# Redesigning a nanobody against a Lysobacter Hpt domain

The target, an Hpt domain protein from Lysobacter: MKTPGFEPLSRLLRGDAARVRRVLEVFARCTGEDLQQLDRAWASRDWATIGALTHKMKSGCLQIGETSAAEGLASIEREVSAGSADDTLGRIFATTRDELDGVMMRVIAYLAYPDEAGEA

The starting nanobody, numbered sequentially like the target: QVQLQESGGGLVQAGGSLRLSCAASGSQKYFVGRGWYRQAPGKLRELVAAISSRGRTNYADSVKGRFTISRDNAKNTVYLQMNSLKAEDTAVYYCNASPNYSRDGDKYWGQGTQVTVSS

Modelled complex:
């Protein structure tokens, strides 16, 4: 019996629910930590750290099939690399950060389902 | 330690409305997410609605347009407004709270409140 959500990842893993769950557990831990660092880097305008974190998180989002979030992260990375610190970067960051919040919420919801059907 | 207490469940006719509340008590004040799940007899628990600490909401397709999740941070309480109720909404409704994104951070669950929709 399959937990709903993350169909592209499930398809890639041939419906192996345990592997899907393990990938999402690693994603949640790593990206949760990266988001804390990203928020701090944004507050301090640490552009180098922002670039490194968005690059790293982009890979994780692609792995789990969150392509829209990955595109937002790529946009931040591009703007930071170009030296842009204007209103455009601020809007892209806010939009993407909101989207990542949604990704994390969906991952948390998926992981709230039990590992096996019928919890004792 | 955190305790979650649901209230607002009951028996209601199809087409009616109910408002569920979930108050969190204890030392923990911050959660990255709060949500409502439901479990009907013979079915797995499913997500109904969730709200993040940043205010983003997420709904199951089956309840979009009929249910609304909201929160009152001063009361550490989340609500589920359920309108246009249908027989298939009959279930035990559980609230939850997530203190962090990692698996090691245990989710907190309420004991559940029964919602029964009669035709």
């Amino acid at each position: 019996m399959k937990t709903p959500g993350f169909e592209p990842l499930s398809r890639l893993l041939r419906g192996d629910a345990a592997r899907v769950r393990r990938v999402l557990e690693v994603f949640a831990r790593c990206t949760g930590e990266d988001l804390q660092q990203l928020d701090r880097a944004w507050a301090s305008r640490d552009w180098a750290t922002i670039g490194a974190l968005t690059h790293k998180m982009k890979s994780g989002c692609l792995q789990i099939g969150e392509t829209s979030a990955a595109e937002g992260l790529a946009s931040i990375e591009r703007e930071v690399s170009a030296g842009s610190a204007d209103d455009t970067l601020g809007r892209i960051f806010a939009t993407t950060r909101d989207e990542l919040d949604g990704v994390m919420m969906r991952v948390i919801a998926y992981l709230a389902y039990p590992d096996e059907a019928g919890e004792a | 330690q955190v305790q979650l207490q649901e209230s607002g469940g009951g028996l209601v006719q199809a087409g009616g409305s109910l408002r569920l509340s979930c108050a969190a008590s204890g030392s923990q004040k911050y959660f990255v997410g709060r949500g409502w799940y439901r479990q009907a007899p013979g079915k797995l628990r499913e997500l109904v609605a969730a709200i993040s600490s940043r205010g983003r909401t997420n709904y199951a397709d089956s309840v979009k347009g009929r249910f609304t999740i909201s929160r009152d941070n001063a009361k550490n309480t989340v609500y589920l407004q359920m309108n246009s109720l249908k027989a298939e909404d009959t279930a035990v409704y559980y609230c939850n709270a997530s203190p962090n994104y990692s698996r090691d951070g245990d989710k907190y669950w309420g004991q559940g409140t029964q919602v029964t929709v009669s035709s």

Every structure and binding outcome here comes from computer prediction rather than measurement.

1. The opening round makes the replacement V32A in the nanobody's CDR1 loop, which appears, in the prediction, to compromise binding. V32 only grazes the target's M105 and I108, and the alanine variant has no reliable pose. Such light contact hardly explains the loss, though valine may help support the loop.

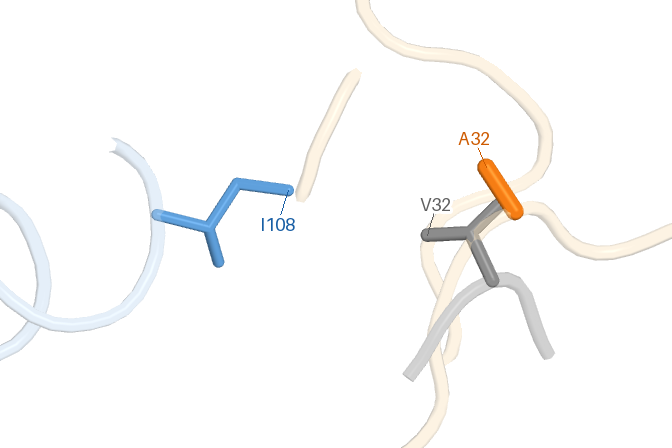
V32A near the target's I108, with the old side chain in gray, the new one in orange and the target in blue. Only one of the repeated predictions is pictured each time, with dashes for its possible hydrogen bonds; the text follows the consensus of the predictions, so the two can differ.

2. Next door in CDR1, G33P makes the binder stick less tightly in the model. Glycine just brushes the target's M105, and with proline the complex cannot be placed with confidence. Proline restricts the backbone and removes its amide hydrogen, either of which might disturb this spot.

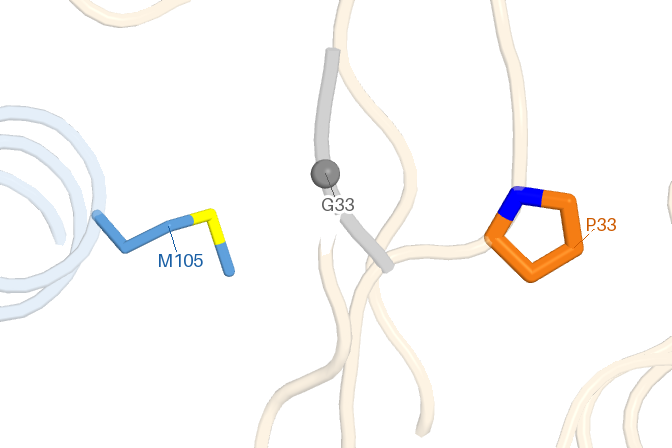
G33P laid onto the earlier design's pose, with the target's M105.

3. Here's the takeaway for Y101F, in CDR3: predicted binding deteriorates. The tyrosine rests against the target's G32, M104 and I108, while the variant finds no trustworthy pose. Phenylalanine lacks only the hydroxyl, so that group seems to matter, although these packing contacts don't show why.

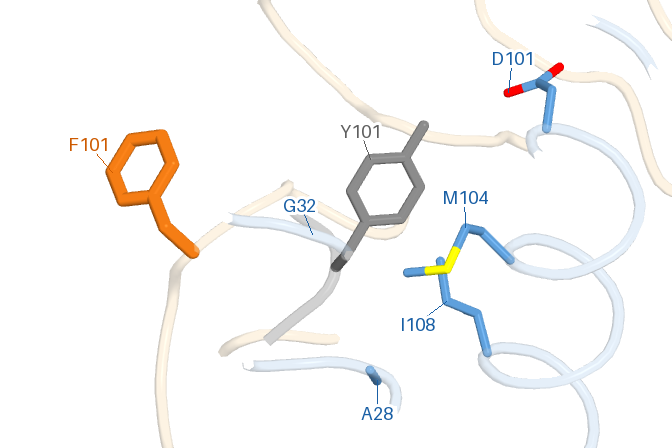
Y101F laid onto the earlier design's pose, with the target's A28, G32, D101, M104 and I108.

4. With S52I in CDR2, computed target engagement falls below the running best, still the starting design. S52 hydrogen-bonds to the target's D101 and sits against its M105. Isoleucine is bulkier and cannot form that bond, which may be why no dependable pose emerges.

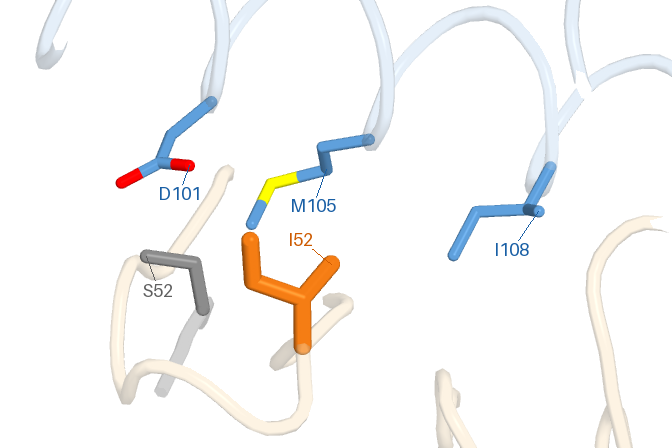
S52I with the target's D101, M105 and I108.

5. Carrying K107E in CDR3, the modelled complex appears less stable than the running best. The lysine hydrogen-bonds to the backbone of the target's I108 and touches its A112. Glutamate reverses the charge and cannot donate a hydrogen bond to a backbone carbonyl, a plausible cause of the uncertain pose.

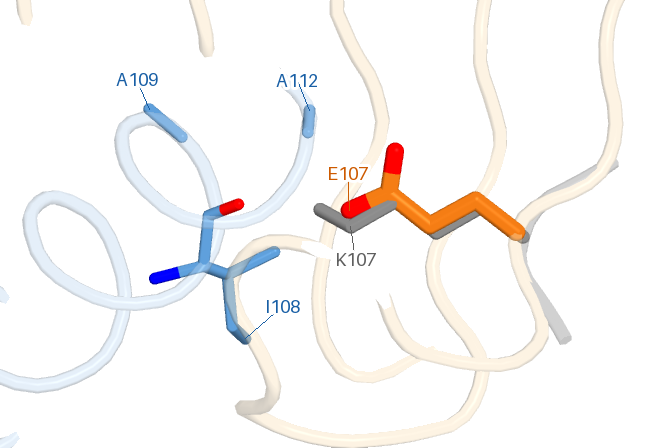
K107E laid onto the earlier design's pose, with the target's I108, A109 and A112.

6. This round pairs replacements in CDR2 and CDR3, S52V/R103V. Predicted verdict: a loss, with no clear pose. Valine can neither keep S52's hydrogen bond to the target's D101 nor R103's salt bridge to its E25, though it does remove a positive charge near the target's R21. The cost cannot be assigned to either replacement alone.

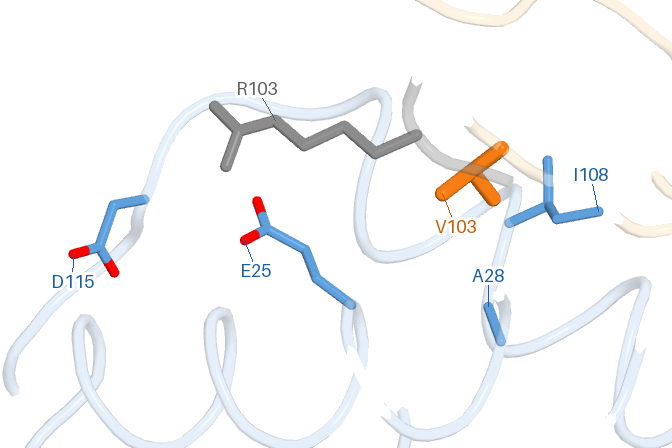
R103V with the target's E25, A28, I108 and D115.

7. According to the computation, S52Q appears to compromise binding, and the pose is again unreliable. Glutamine can donate hydrogen bonds as serine does, but it reaches much farther. Polarity alone therefore seems insufficient beside the target's D101 and M105, where size probably counts too.

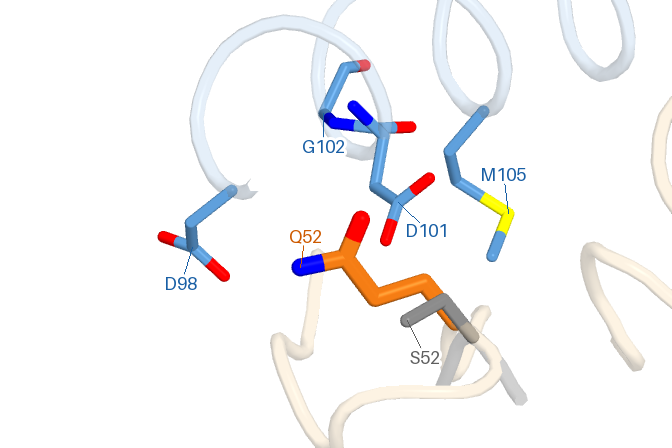
S52Q with the target's D98, D101, G102 and M105.

8. Put simply, R56I in CDR2 is predicted to make the binder stick more tightly. The arginine lay against the target's G102, close to the like charge of its R106. Isoleucine instead packs against the target's D98 and D101, and the binder's R54 gains a salt bridge to D98. Less repulsion and a new charge pair could both contribute. R56I joins the running best.

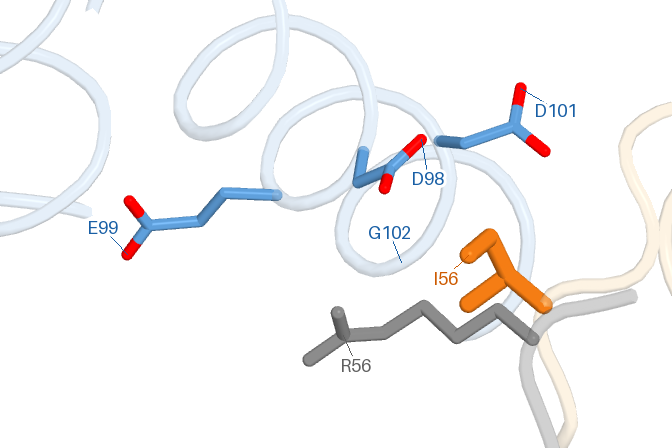
R56I with the target's D98, E99, D101 and G102.

9. For S52Y, the takeaway is that expected binding deteriorates sharply, with no convincing pose. Tyrosine keeps a hydroxyl but carries it at the far end of a large ring. It probably cannot fit where serine meets the target's D101 and M105, in line with the other larger residues tried here.

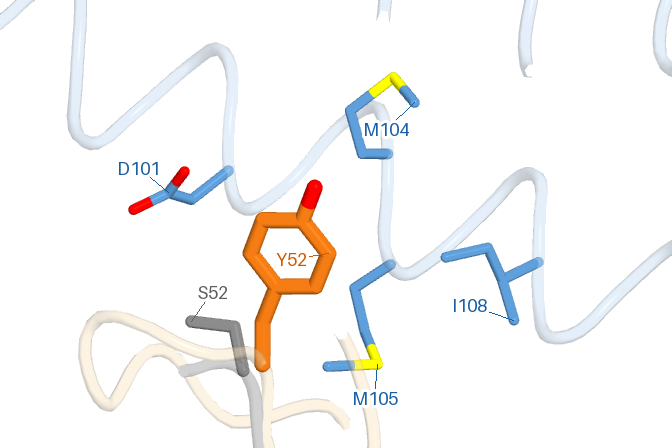
S52Y with the target's D101, M104, M105 and I108.

10. The modelled effect of R54M, in CDR2, is greatly reduced engagement relative to the running best. R54 lies along the target's R97 and D101 and forms the salt bridge to D98. Methionine is long but neutral, and the model cannot settle on a pose. The arginine's favorable contacts apparently outweigh any repulsion from R97.

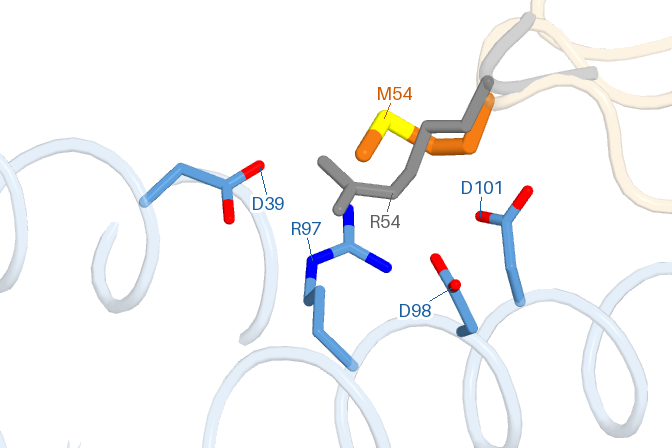
R54M laid onto the earlier design's pose, with the target's D39, R97, D98 and D101.

11. Carrying N58I, also in CDR2, the predicted complex appears far more stable than the running best. Asparagine made only glancing contact with the target's R106, whereas isoleucine packs against both M105 and R106. Methionine and the hydrocarbon stem of arginine are good partners for a greasy side chain, which likely explains the gain. N58I is carried forward alongside R56I.

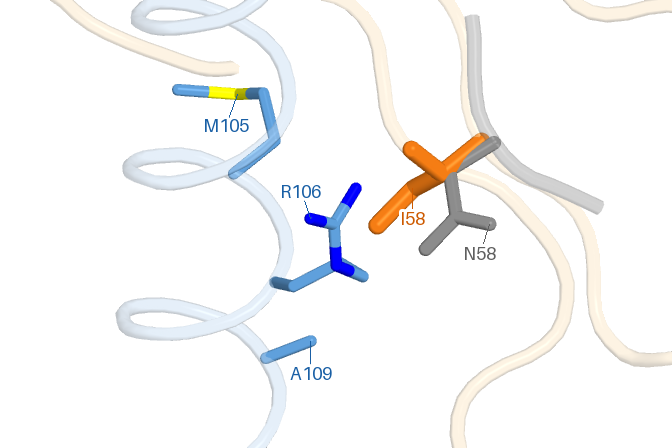
N58I with the target's M105, R106 and A109.

12. R54H/Y101L changes CDR2 and CDR3 together. Computed verdict: a heavy loss, leaving the pose in doubt. Histidine is shorter than arginine and mostly neutral, so it is a poor partner for the target's D98. Leucine removes the aromatic ring that now lies against the target's A28, G32, M104 and I108. Either or both could be responsible.

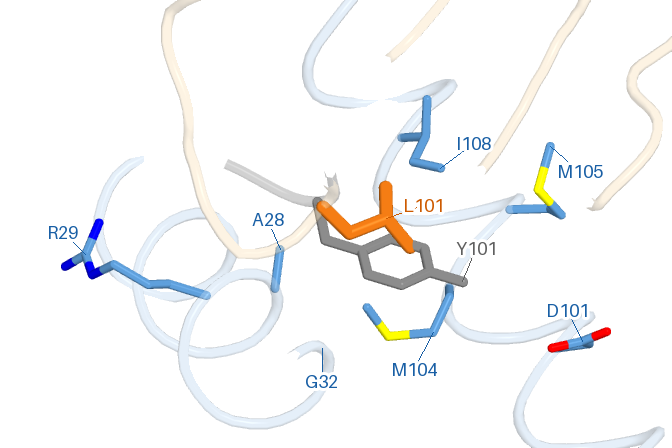
Y101L with the target's A28, R29, G32, D101, M104, M105 and I108.

13. In the prediction, R54K appears to compromise binding severely. Lysine still packs against the target's R97 and D101, and no longer puts its charge close to R97, but the salt bridge to D98 is gone. Positive charge alone is apparently not enough; arginine's reach and broad guanidinium tip may be what make the pairing possible.

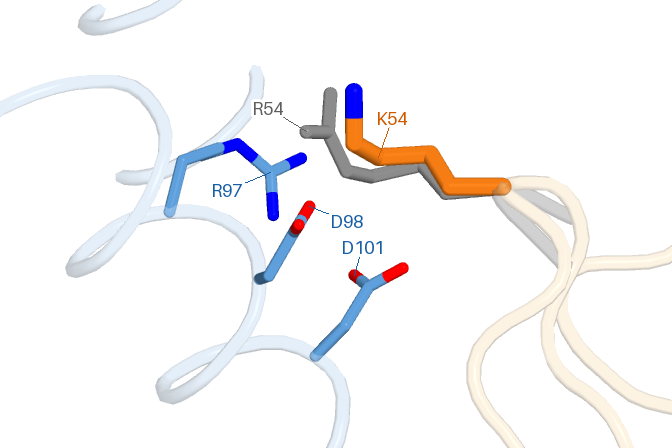
R54K with the target's R97, D98 and D101.

14. R54N is expected to make the binder stick much less tightly, and it yields no credible pose. Asparagine is polar but short and uncharged, so it cannot form a salt bridge with the target's D98. As with methionine and lysine, losing that bridge is a likely cause.

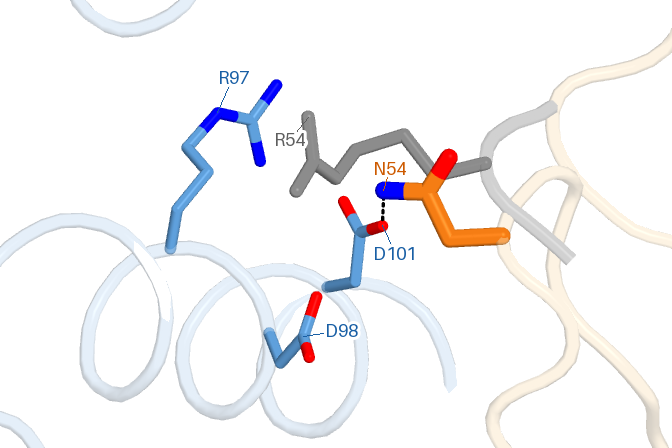
R54N with the target's R97, D98 and D101.

15. Here's the takeaway for S98E, in CDR3: predicted binding holds about steady. Serine skims the target's I108, and the longer glutamate packs against it. The new charge finds no partner, which may offset the extra contact. The running best keeps S98.

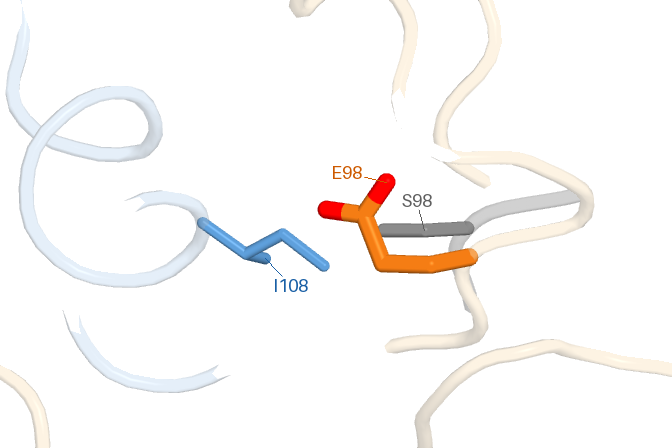
S98E with the target's I108.

16. With G33S/R103P, in CDR1 and CDR3, computed engagement improves on the running best. Serine packs against the target's M105, which glycine only brushed. Proline gives up the salt bridge to the target's E25 but lies against E25, A28 and R29, and may stiffen the loop. Elsewhere, the binder's D104 gains a salt bridge to R29, and its I56 reaches M105. The binder's Y101 loses contact with the target's G32 but hydrogen-bonds to its D101. Both replacements are kept, and neither can be credited alone.

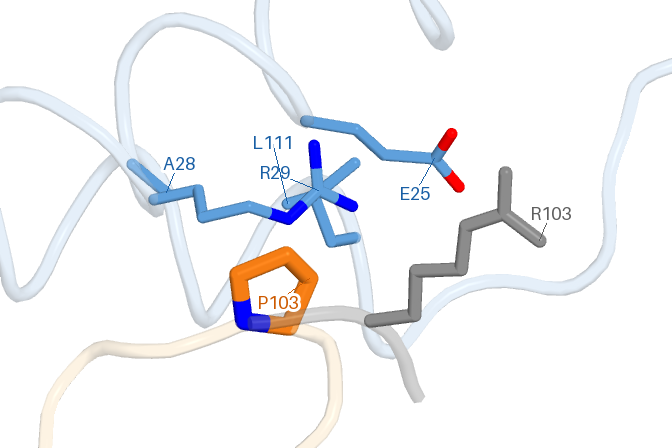
R103P with the target's E25, A28, R29 and L111.

The best design overall carries G33S/R56I/N58I/R103P. It is predicted to bind far better than the start, and its interface is modelled with confidence.

Its sequence: QVQLQESGGGLVQAGGSLRLSCAASGSQKYFVSRGWYRQAPGKLRELVAAISSRGITIYADSVKGRFTISRDNAKNTVYLQMNSLKAEDTAVYYCNASPNYSPDGDKYWGQGTQVTVSS

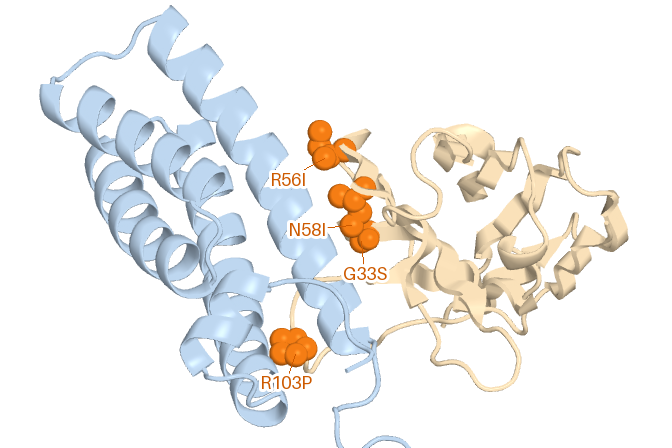
The whole final complex, with the target in pale blue, the binder in pale orange and the side chains that differ from the start as orange spheres.

So what does this target want? The predictions favor close packing around its helical residue M105, which the binder meets with S33, S52, I56 and I58. Isoleucine at 58 gives the largest single gain, and isoleucine also does better than arginine at 56, near the target's R106. The target's acidic D98 and D101 call for specific partners: arginine at binder position 54 for salt bridges to both, a small serine at 52 for a hydrogen bond to D101, and tyrosine at 101, which bonds to D101 while packing against the target's L35, M104 and I108.

At one edge, the binder's P103 and D104 meet the target's E25, A28 and R29, though proline at 103 was tested only with serine at 33. At the other, the binder's framework residues Y37 and L44 through L47 cover the target's A109 and A112 through P114; those binder positions were never varied.

On the binder, the predictions argue against enlarging S52, exchanging R54 even for lysine, removing Y101's hydroxyl, trimming V32 to alanine, putting proline at 33 or reversing the charge at 107. They favor added hydrophobic contact near the target's M105, with the polar contacts to its D98 and D101 left intact.